# Substitutions at a nanobody interface with a bacterial DUF3168 protein

The starting design was a nanobody (VHH) lying across a helical, largely acidic face of a bacterial DUF3168 domain-containing protein.

Target sequence: MEEWENTLKEIFNEIDDYLEDMYGGLYPLHPSRSSRGATANKSYDGLFDVGASFSAGYGSQYGRGWIFDIHIATLTQVSSDIRDKIYDDAVRILQALLSEHYPDRNIRVEKDGSVFKIFGDLKILYKKPD

Starting nanobody: DVQLVESGGGLVQAGGSLGLSCAASGTLSNITIKGWYRQAPGKQREMVATSIIGGLQFYADSAKGRFTISRDNAKNTVYLQMNSLKPEDTAVYYCNYKERRRGGRSERYWGQGTQVTVSS

Predicted starting complex, target first:
Amino acid sequence: MEEWENTLKEIFNEIDDYLEDMYGGLYPLHPSRSSRGATANKSYDGLFDVGASFSAGYGSQYGRGWIFDIHIATLTQVSSDIRDKIYDDAVRILQALLSEHYPDRNIRVEKDGSVFKIFGDLKILYKKPD
Amino acid sequence: DVQLVESGGGLVQAGGSLGLSCAASGTLSNITIKGWYRQAPGKQREMVATSIIGGLQFYADSAKGRFTISRDNAKNTVYLQMNSLKPEDTAVYYCNYKERRRGGRSERYWGQGTQVTVSS
């Protein structure tokens, strides 16, 4: 469990750095948001908060997995075209880095309704100890 | 120790082309990301192009269709071919490599930069 979550956090930090480098100048930060690099946690500063939350899979065709999410910390309305481009870049990076970290596992990232989901051969990686 | 050395910069007229290269001296084993950045006077450093393990490439909108990133893994070298250059491309260009290290940490290496000046 902790190793998978640590690996995900490492991957999300890489995605966050890419998004901040490529898109971080597009919008002003929300007034309550710290400047990039001002905190120890990349999800708490800069324009992007990249993360995932566990899902038991209720109502999902893909079952259990992690919902991948990108929050853009701005009061400016972000167009769907730009949001789609940000997500497309991030999901492609996410898949590449997952394949690099786990070359022997079938881990996929697919759109499931309105969200993106990380799923597949994760059983040992996220199985909780009893 | 690892050093990144950029080369290929110079003065060129608008509409011209330049090829940049960046070579690593020293041993790097787990490079996941190689990229090109630039910084114009009075502006923040911005990403121009990146090459990620698995063959993924991404470009800033200002570079799309004009710039091409490529890599030679045997020489641990990354290139940036810049065509149709404009005066607004004038900047110091830096390469950046990211190495995946044990313990889940990554380390970034930067070169000293190479000046590209595009005259009208």

All structures and binding changes were computed, not measured. Numbering is sequential along each chain and follows no antibody scheme.

The binder's Met47, Thr50, Ile52, Leu56 and Phe58 covered a patch around target Tyr18, Met22 and Ile93, while framework Tyr37 hydrogen-bonded to target Asp21. From CDR3, Lys98, Arg100 and Arg108 formed salt bridges with an acidic stretch comprising target Glu14, Asp17, Asp21 and Glu100. Each step modified the baseline, meaning the best design up to that point.

## 1. Y59R

Y59R was predicted to diminish binding. Tyr59 in CDR2 had only grazed target Met22, yet the arginine variant could not be placed reliably. So faint a contact does not explain the loss.

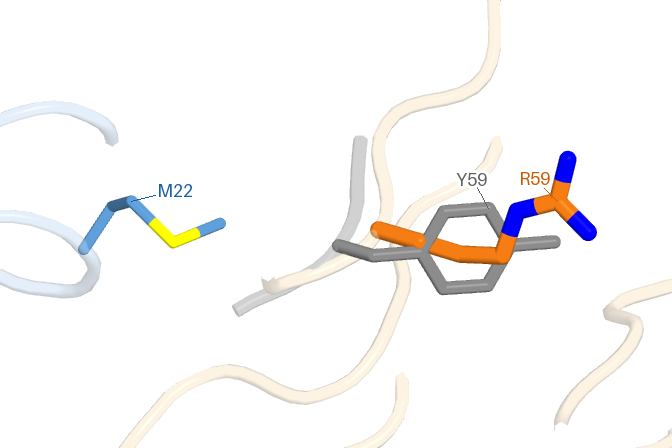
Y59R beside target Met22, with the old side chain in gray, the new one in orange and target residues in blue. The close-ups each come from a single predicted structure, whose polar contacts are dashed; the description keeps to bonds found in a majority of the models.

## 2. Y59R/S106T

The Y59R/S106T variant was predicted to bind far more weakly. Ser106 in CDR3 had hydrogen-bonded to target Glu14, and no dependable pose emerged for the variant. Threonine keeps the hydroxyl but adds a branching methyl group, which may have compounded the cost of Y59R.

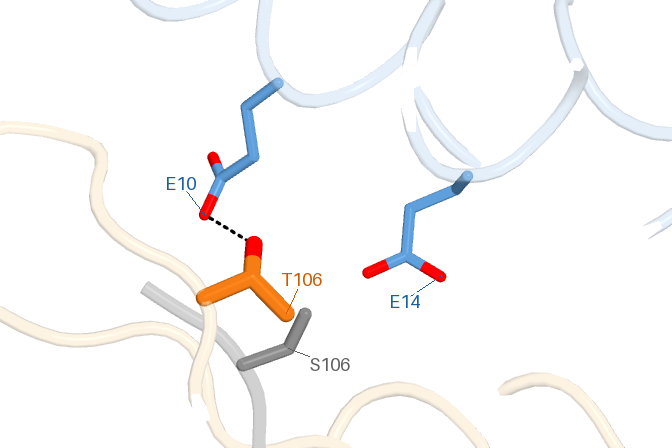
S106T with target Glu10 and Glu14.

## 3. L56I

Predicted binding diminished with L56I. Leu56 in CDR2 had rested against target Arg92, Ile93 and Ala96, whereas isoleucine reached only Arg92. The two isomers are similarly hydrophobic, so branching closer to the backbone probably fitted this helix less well.

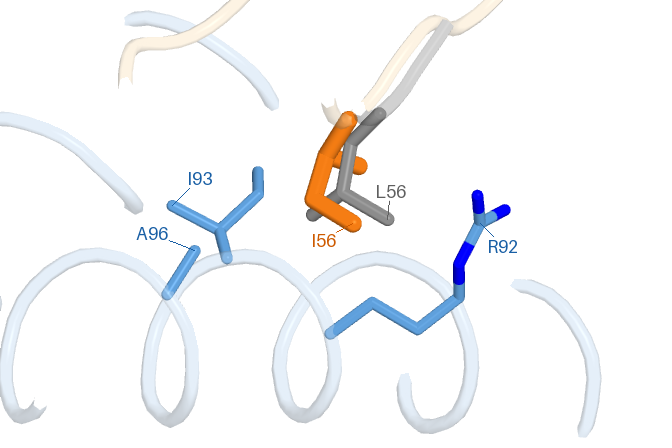
L56I with target Arg92, Ile93 and Ala96.

## 4. I33L/R108F

Together, I33L/R108F were predicted to diminish binding sharply. Ile33 in CDR1 had scarcely touched target Glu14, while Arg108 had formed a salt bridge with target Asp21 despite lying near the like-charged target Arg36. Phenylalanine cannot supply that bridge, a plausible cost, although the pose was uncertain and neither substitution was tested alone.

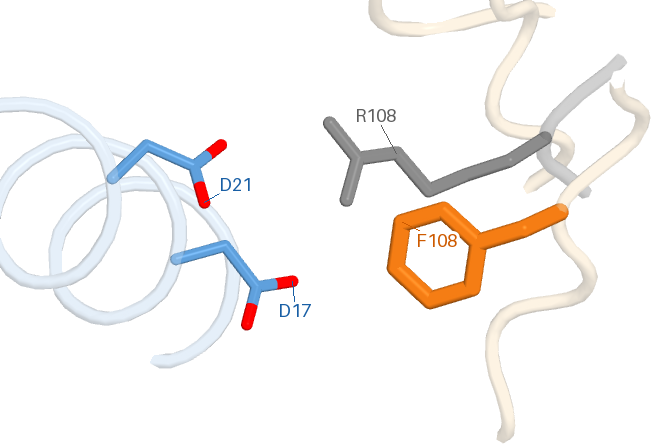
R108F with target Asp17 and Asp21.

## 5. F58Y/S106A

With F58Y/S106A, the nanobody was predicted to bind much more weakly. Phe58 in CDR2 had nestled among target Tyr18, Asp89, Arg92 and Ile93. The pair added a hydroxyl there and removed the one that Ser106 offered to target Glu14. Either could have mattered, and no reliable pose was available to distinguish them.

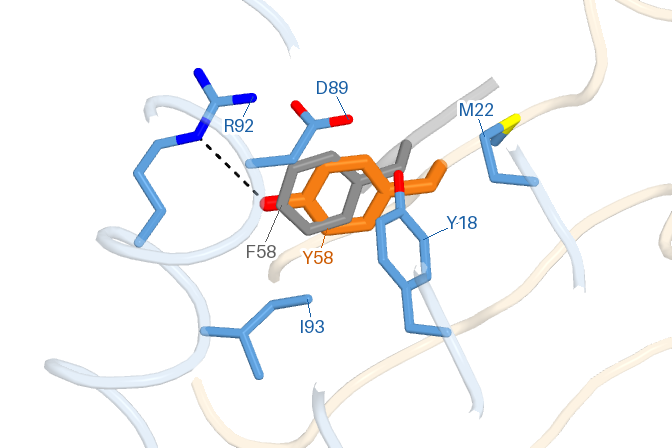
F58Y with target Tyr18, Met22, Asp89, Arg92 and Ile93.

## 6. G103Q/S106I

G103Q/S106I was predicted to boost binding and became the baseline. In CDR3, Gln103 brushed target Glu10 where glycine had made no lasting contact, and Ile106 traded serine's hydrogen bond for packing against target Asn13 and Glu14. Binder Thr32 gained a hydrogen bond and Arg100 a salt bridge to Glu14, while Lys98 shifted a bridge from Glu14 to target Asp21.

Isoleucine may have helped by covering the carbon portions of these polar side chains, but the gain belongs to the pair.

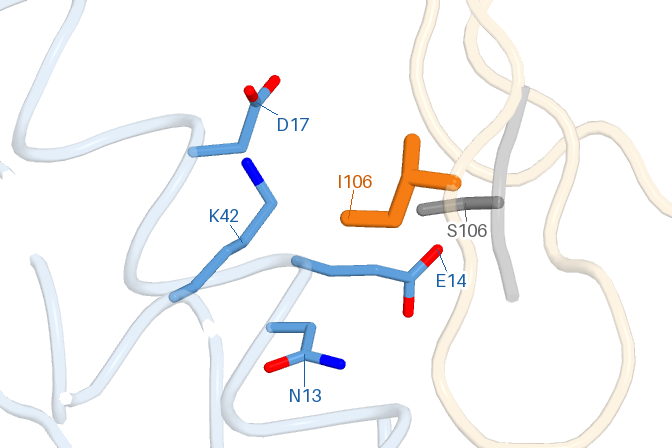
S106I with target Asn13, Glu14, Asp17 and Lys42, the old binder superimposed on the new pose.

## 7. R102G

The R102G variant was predicted to bind more tightly and was carried forward. Arg102 in CDR3 had only skimmed target Glu10, whereas Gly102 hydrogen-bonded to it through the backbone. Glycine's flexibility may have let the loop settle closer. Binder Ile33 and Arg100 gained packing against target Glu14, as did Ile52 against target Leu97, although Phe58 left target Arg92 and Lys98 lost its bridge to target Asp21.

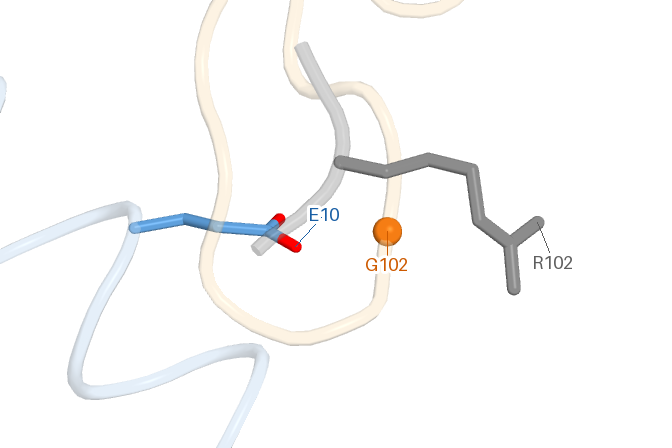
R102G with target Glu10.

## 8. I53F/R105Y

I53F/R105Y was predicted to diminish binding. In CDR2, Phe53 kept isoleucine's contact with target Glu100 and added Ala96 and Leu97, while Tyr105 in CDR3 lost arginine's light touch on target Glu10. Elsewhere, salt bridges were gained, but binder Ile52 left Leu97 and Arg100 lost a hydrogen bond to target His101. The ring's wider reach may have come at its neighbors' expense.

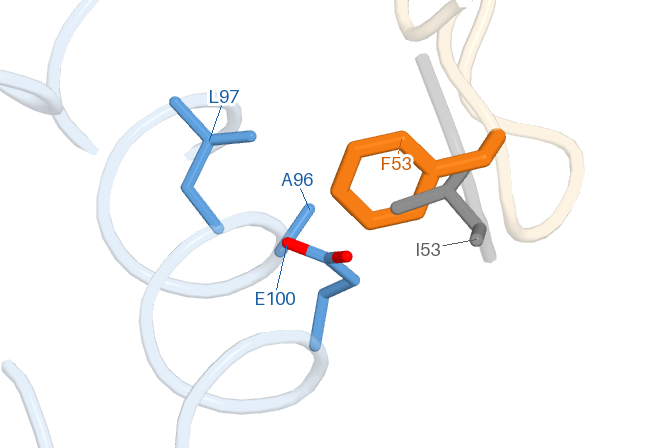
I53F with target Ala96, Leu97 and Glu100.

## 9. F58K/G104H

Modelled binding diminished steeply with F58K/G104H. Phe58 had lain against target Tyr18, Asp89 and Ile93, and the backbone of Gly104 in CDR3 had hydrogen-bonded to target Glu10. The variant had no trustworthy pose. A charge in place of aromatic packing, a less flexible loop, or both could have been responsible.

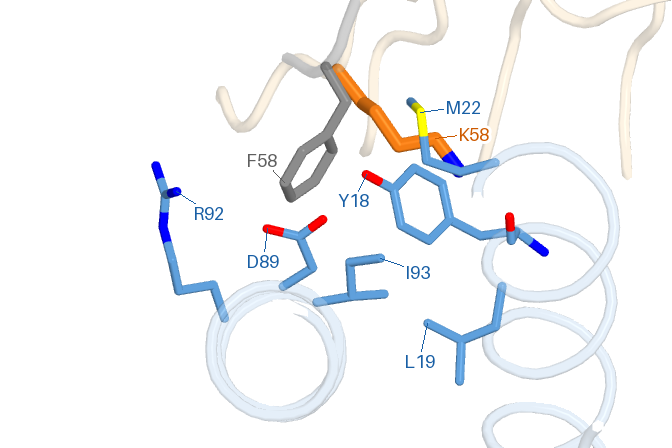
F58K superimposed on the earlier design's pose, with target Tyr18, Leu19, Met22, Asp89, Arg92 and Ile93.

## 10. T32P

T32P left predicted binding essentially unchanged and was not kept. Thr32 in CDR1 had hydrogen-bonded to target Glu14 and leaned on Leu97, whereas proline merely grazed target Leu97 and Glu100. The threonine's contacts therefore appeared dispensable.

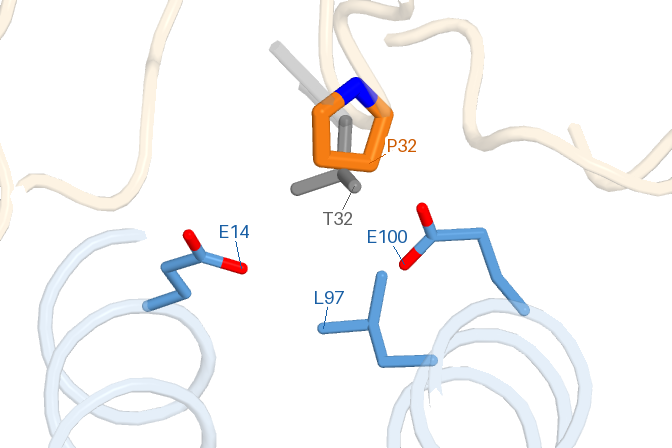
T32P with target Glu14, Leu97 and Glu100.

## 11. I53V/I106P

The I53V/I106P variant was predicted to bind far more weakly. Val53 preserved the contact with target Glu100, but Pro106 gave up isoleucine's packing against target Glu10, Asn13 and Glu14. Proline, with its short reach and constrained backbone, was the likelier cause, though it was not tested alone.

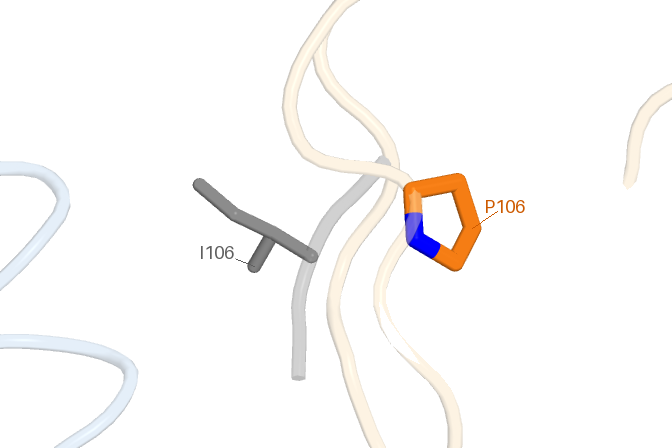
I106P, the old binder superimposed on the new pose, with no target residue near enough to draw.

## 12. I53L/G104N

I53L/G104N was predicted to diminish binding greatly. Leu53 only brushed target Ala96 and Glu100, loosening isoleucine's hold on the latter. Asn104 met target Lys9, and its backbone bonded to target Asn13 instead of Glu10. Binder Gln103 also lost its backbone bond to Glu10, suggesting that the loop had shifted.

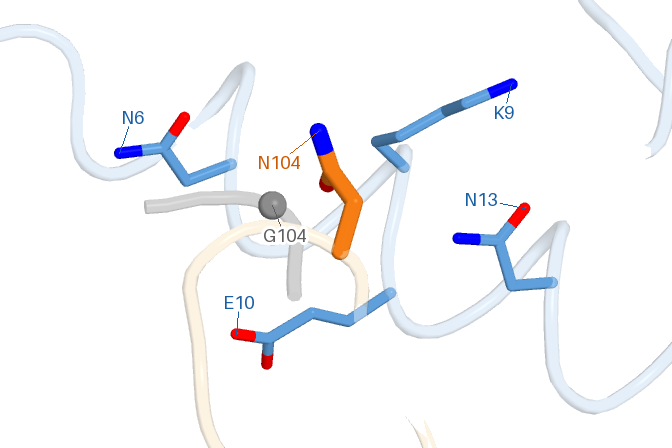
G104N with target Asn6, Lys9, Glu10 and Asn13.

## 13. I53N/L56F

Much weaker binding was predicted for I53N/L56F. Asn53 stayed against target Glu100 and added a hydrogen bond, while Phe56 exchanged leucine's contacts with target Arg92 and Ile93 for Ala96. Binder Tyr37 and Thr50 lost packing against target Asp21 and Tyr18, respectively. The larger ring may have displaced this face of the nanobody.

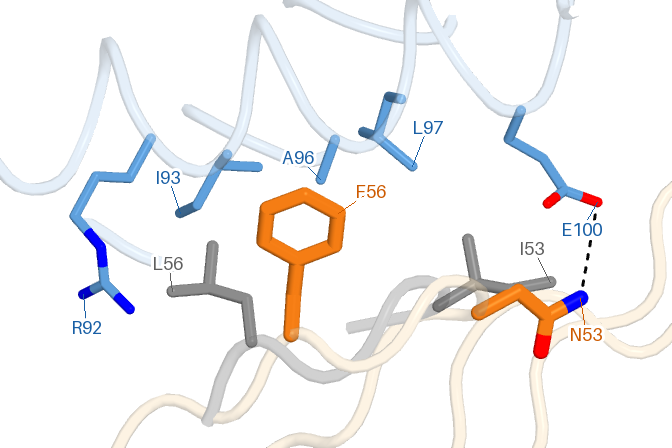
I53N/L56F with target Arg92, Ile93, Ala96, Leu97 and Glu100.

## 14. I33N

I33N was predicted to boost binding and joined the baseline. Ile33 had rested against target Glu14, whereas Asn33 made no persistent contact. Binder Phe58 regained target Arg92, and Asp61 and Lys98 formed salt bridges with target Lys85 and Asp21, respectively, although Thr32 and Arg100 each lost a hydrogen bond. The benefit was probably indirect: removing a hydrophobic group beside the acidic patch may have let the interface reseat.

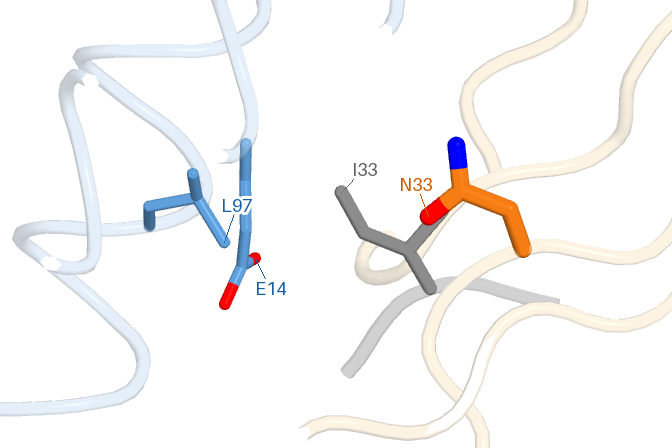
I33N with target Glu14 and Leu97.

## 15. N33R/R100Y

With N33R/R100Y, the design was predicted to bind much more weakly. Unlike asparagine, Arg33 bridged to target Glu14, Asp17 and Asp21. Tyr100, however, replaced arginine's bridges to target Glu14 and Glu100 with a hydrogen bond and packing at Glu10. Binder Lys98 traded Asp21 for Glu14, and Ile106 lost its contact with Glu14. The added charge pairs apparently could not offset disruption of the existing network.

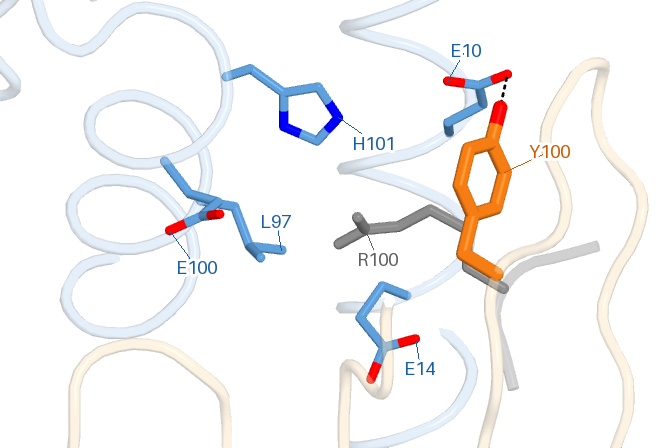
R100Y with target Glu10, Glu14, Leu97, Glu100 and His101.

## 16. R100Y/I106T

R100Y/I106T was predicted to diminish binding severely. Tyr100 lay against target Glu10 without arginine's salt bridges, and the smaller, polar Thr106 lost isoleucine's packing against target Glu14 and Asp17. Binder Gly104 also lost a backbone bond to target Asn13, consistent with a broader loosening of CDR3.

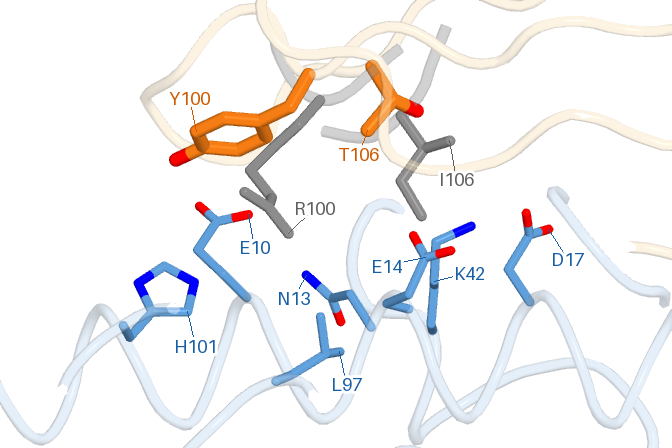
R100Y/I106T with target Glu10, Asn13, Glu14, Asp17, Lys42, Leu97 and His101.

## 17. I53V/E99W

The I53V/E99W variant was predicted to bind more weakly. Val53 kept the contact with target Glu100 and added Leu97, while CDR3 position 99 made no lasting contact before or after. These contacts leave the decline unexplained.

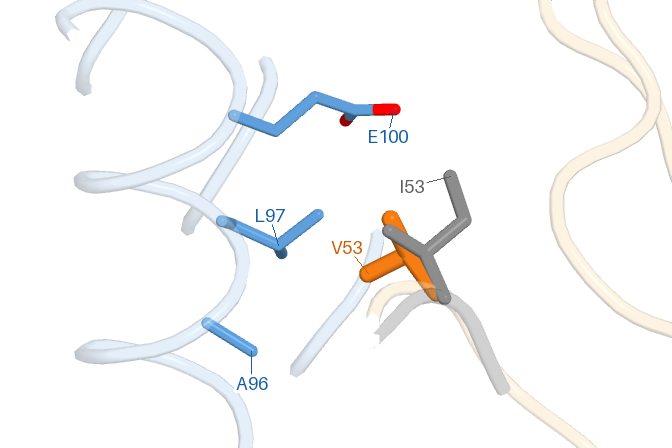
I53V with target Ala96, Leu97 and Glu100.

## 18. R100Y

R100Y alone was predicted to diminish binding. Arg100 had bridged target Glu14 and Glu100, whereas tyrosine found no stable partner, supporting a role for positive charge here. The loss was smaller than in steps 15 and 16, suggesting that N33R and I106T each added a cost alongside Tyr100.

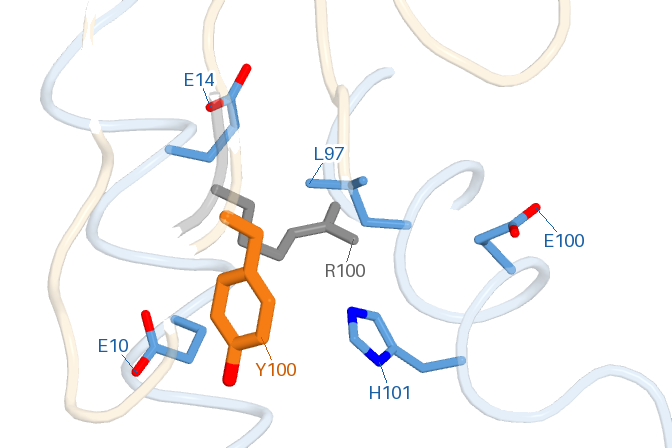
R100Y with target Glu10, Glu14, Leu97, Glu100 and His101.

## The resulting design

The best design, from step 14, carried I33N/R102G/G103Q/S106I. It was predicted to bind far more tightly than the starting nanobody, with a confidently modelled interface.

Final nanobody: DVQLVESGGGLVQAGGSLGLSCAASGTLSNITNKGWYRQAPGKQREMVATSIIGGLQFYADSAKGRFTISRDNAKNTVYLQMNSLKPEDTAVYYCNYKERRGQGRIERYWGQGTQVTVSS

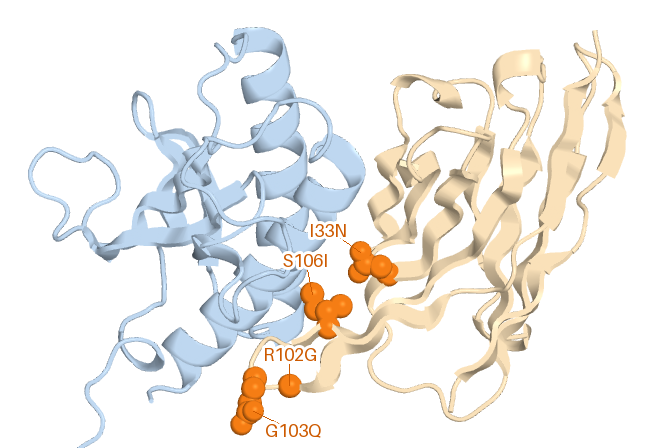
The final complex, with the target in pale blue, the binder in pale orange and side chains that differ from the start as orange spheres.

## What the predictions favor

Around target Tyr18 and Ile93, the predictions favored closely fitted, mostly hydrophobic packing by binder Met47, Thr50, Ile52, Leu56 and Phe58, with Ile53 against target Glu100. Shape appeared to matter, since even isoleucine could not stand in for Leu56.

On the target's acidic stretch, they favored long, positive side chains at binder positions 98, 100 and 108, supported by the Tyr37 hydrogen bond and, elsewhere, the Asp61 bridge to target Lys85. They also favored flexible glycine at 102, small, polar asparagine at 33 and, in combination with Gln103, hydrophobic isoleucine at 106.

The predictions argued against arginine at binder position 59 and against exchanging the bridging arginines for aromatics. Every replacement of Ile53, Phe58, Gly104 or Ile106 also fared worse, though always as part of a pair. New contacts at one position were a poor guide when established ones were lost elsewhere.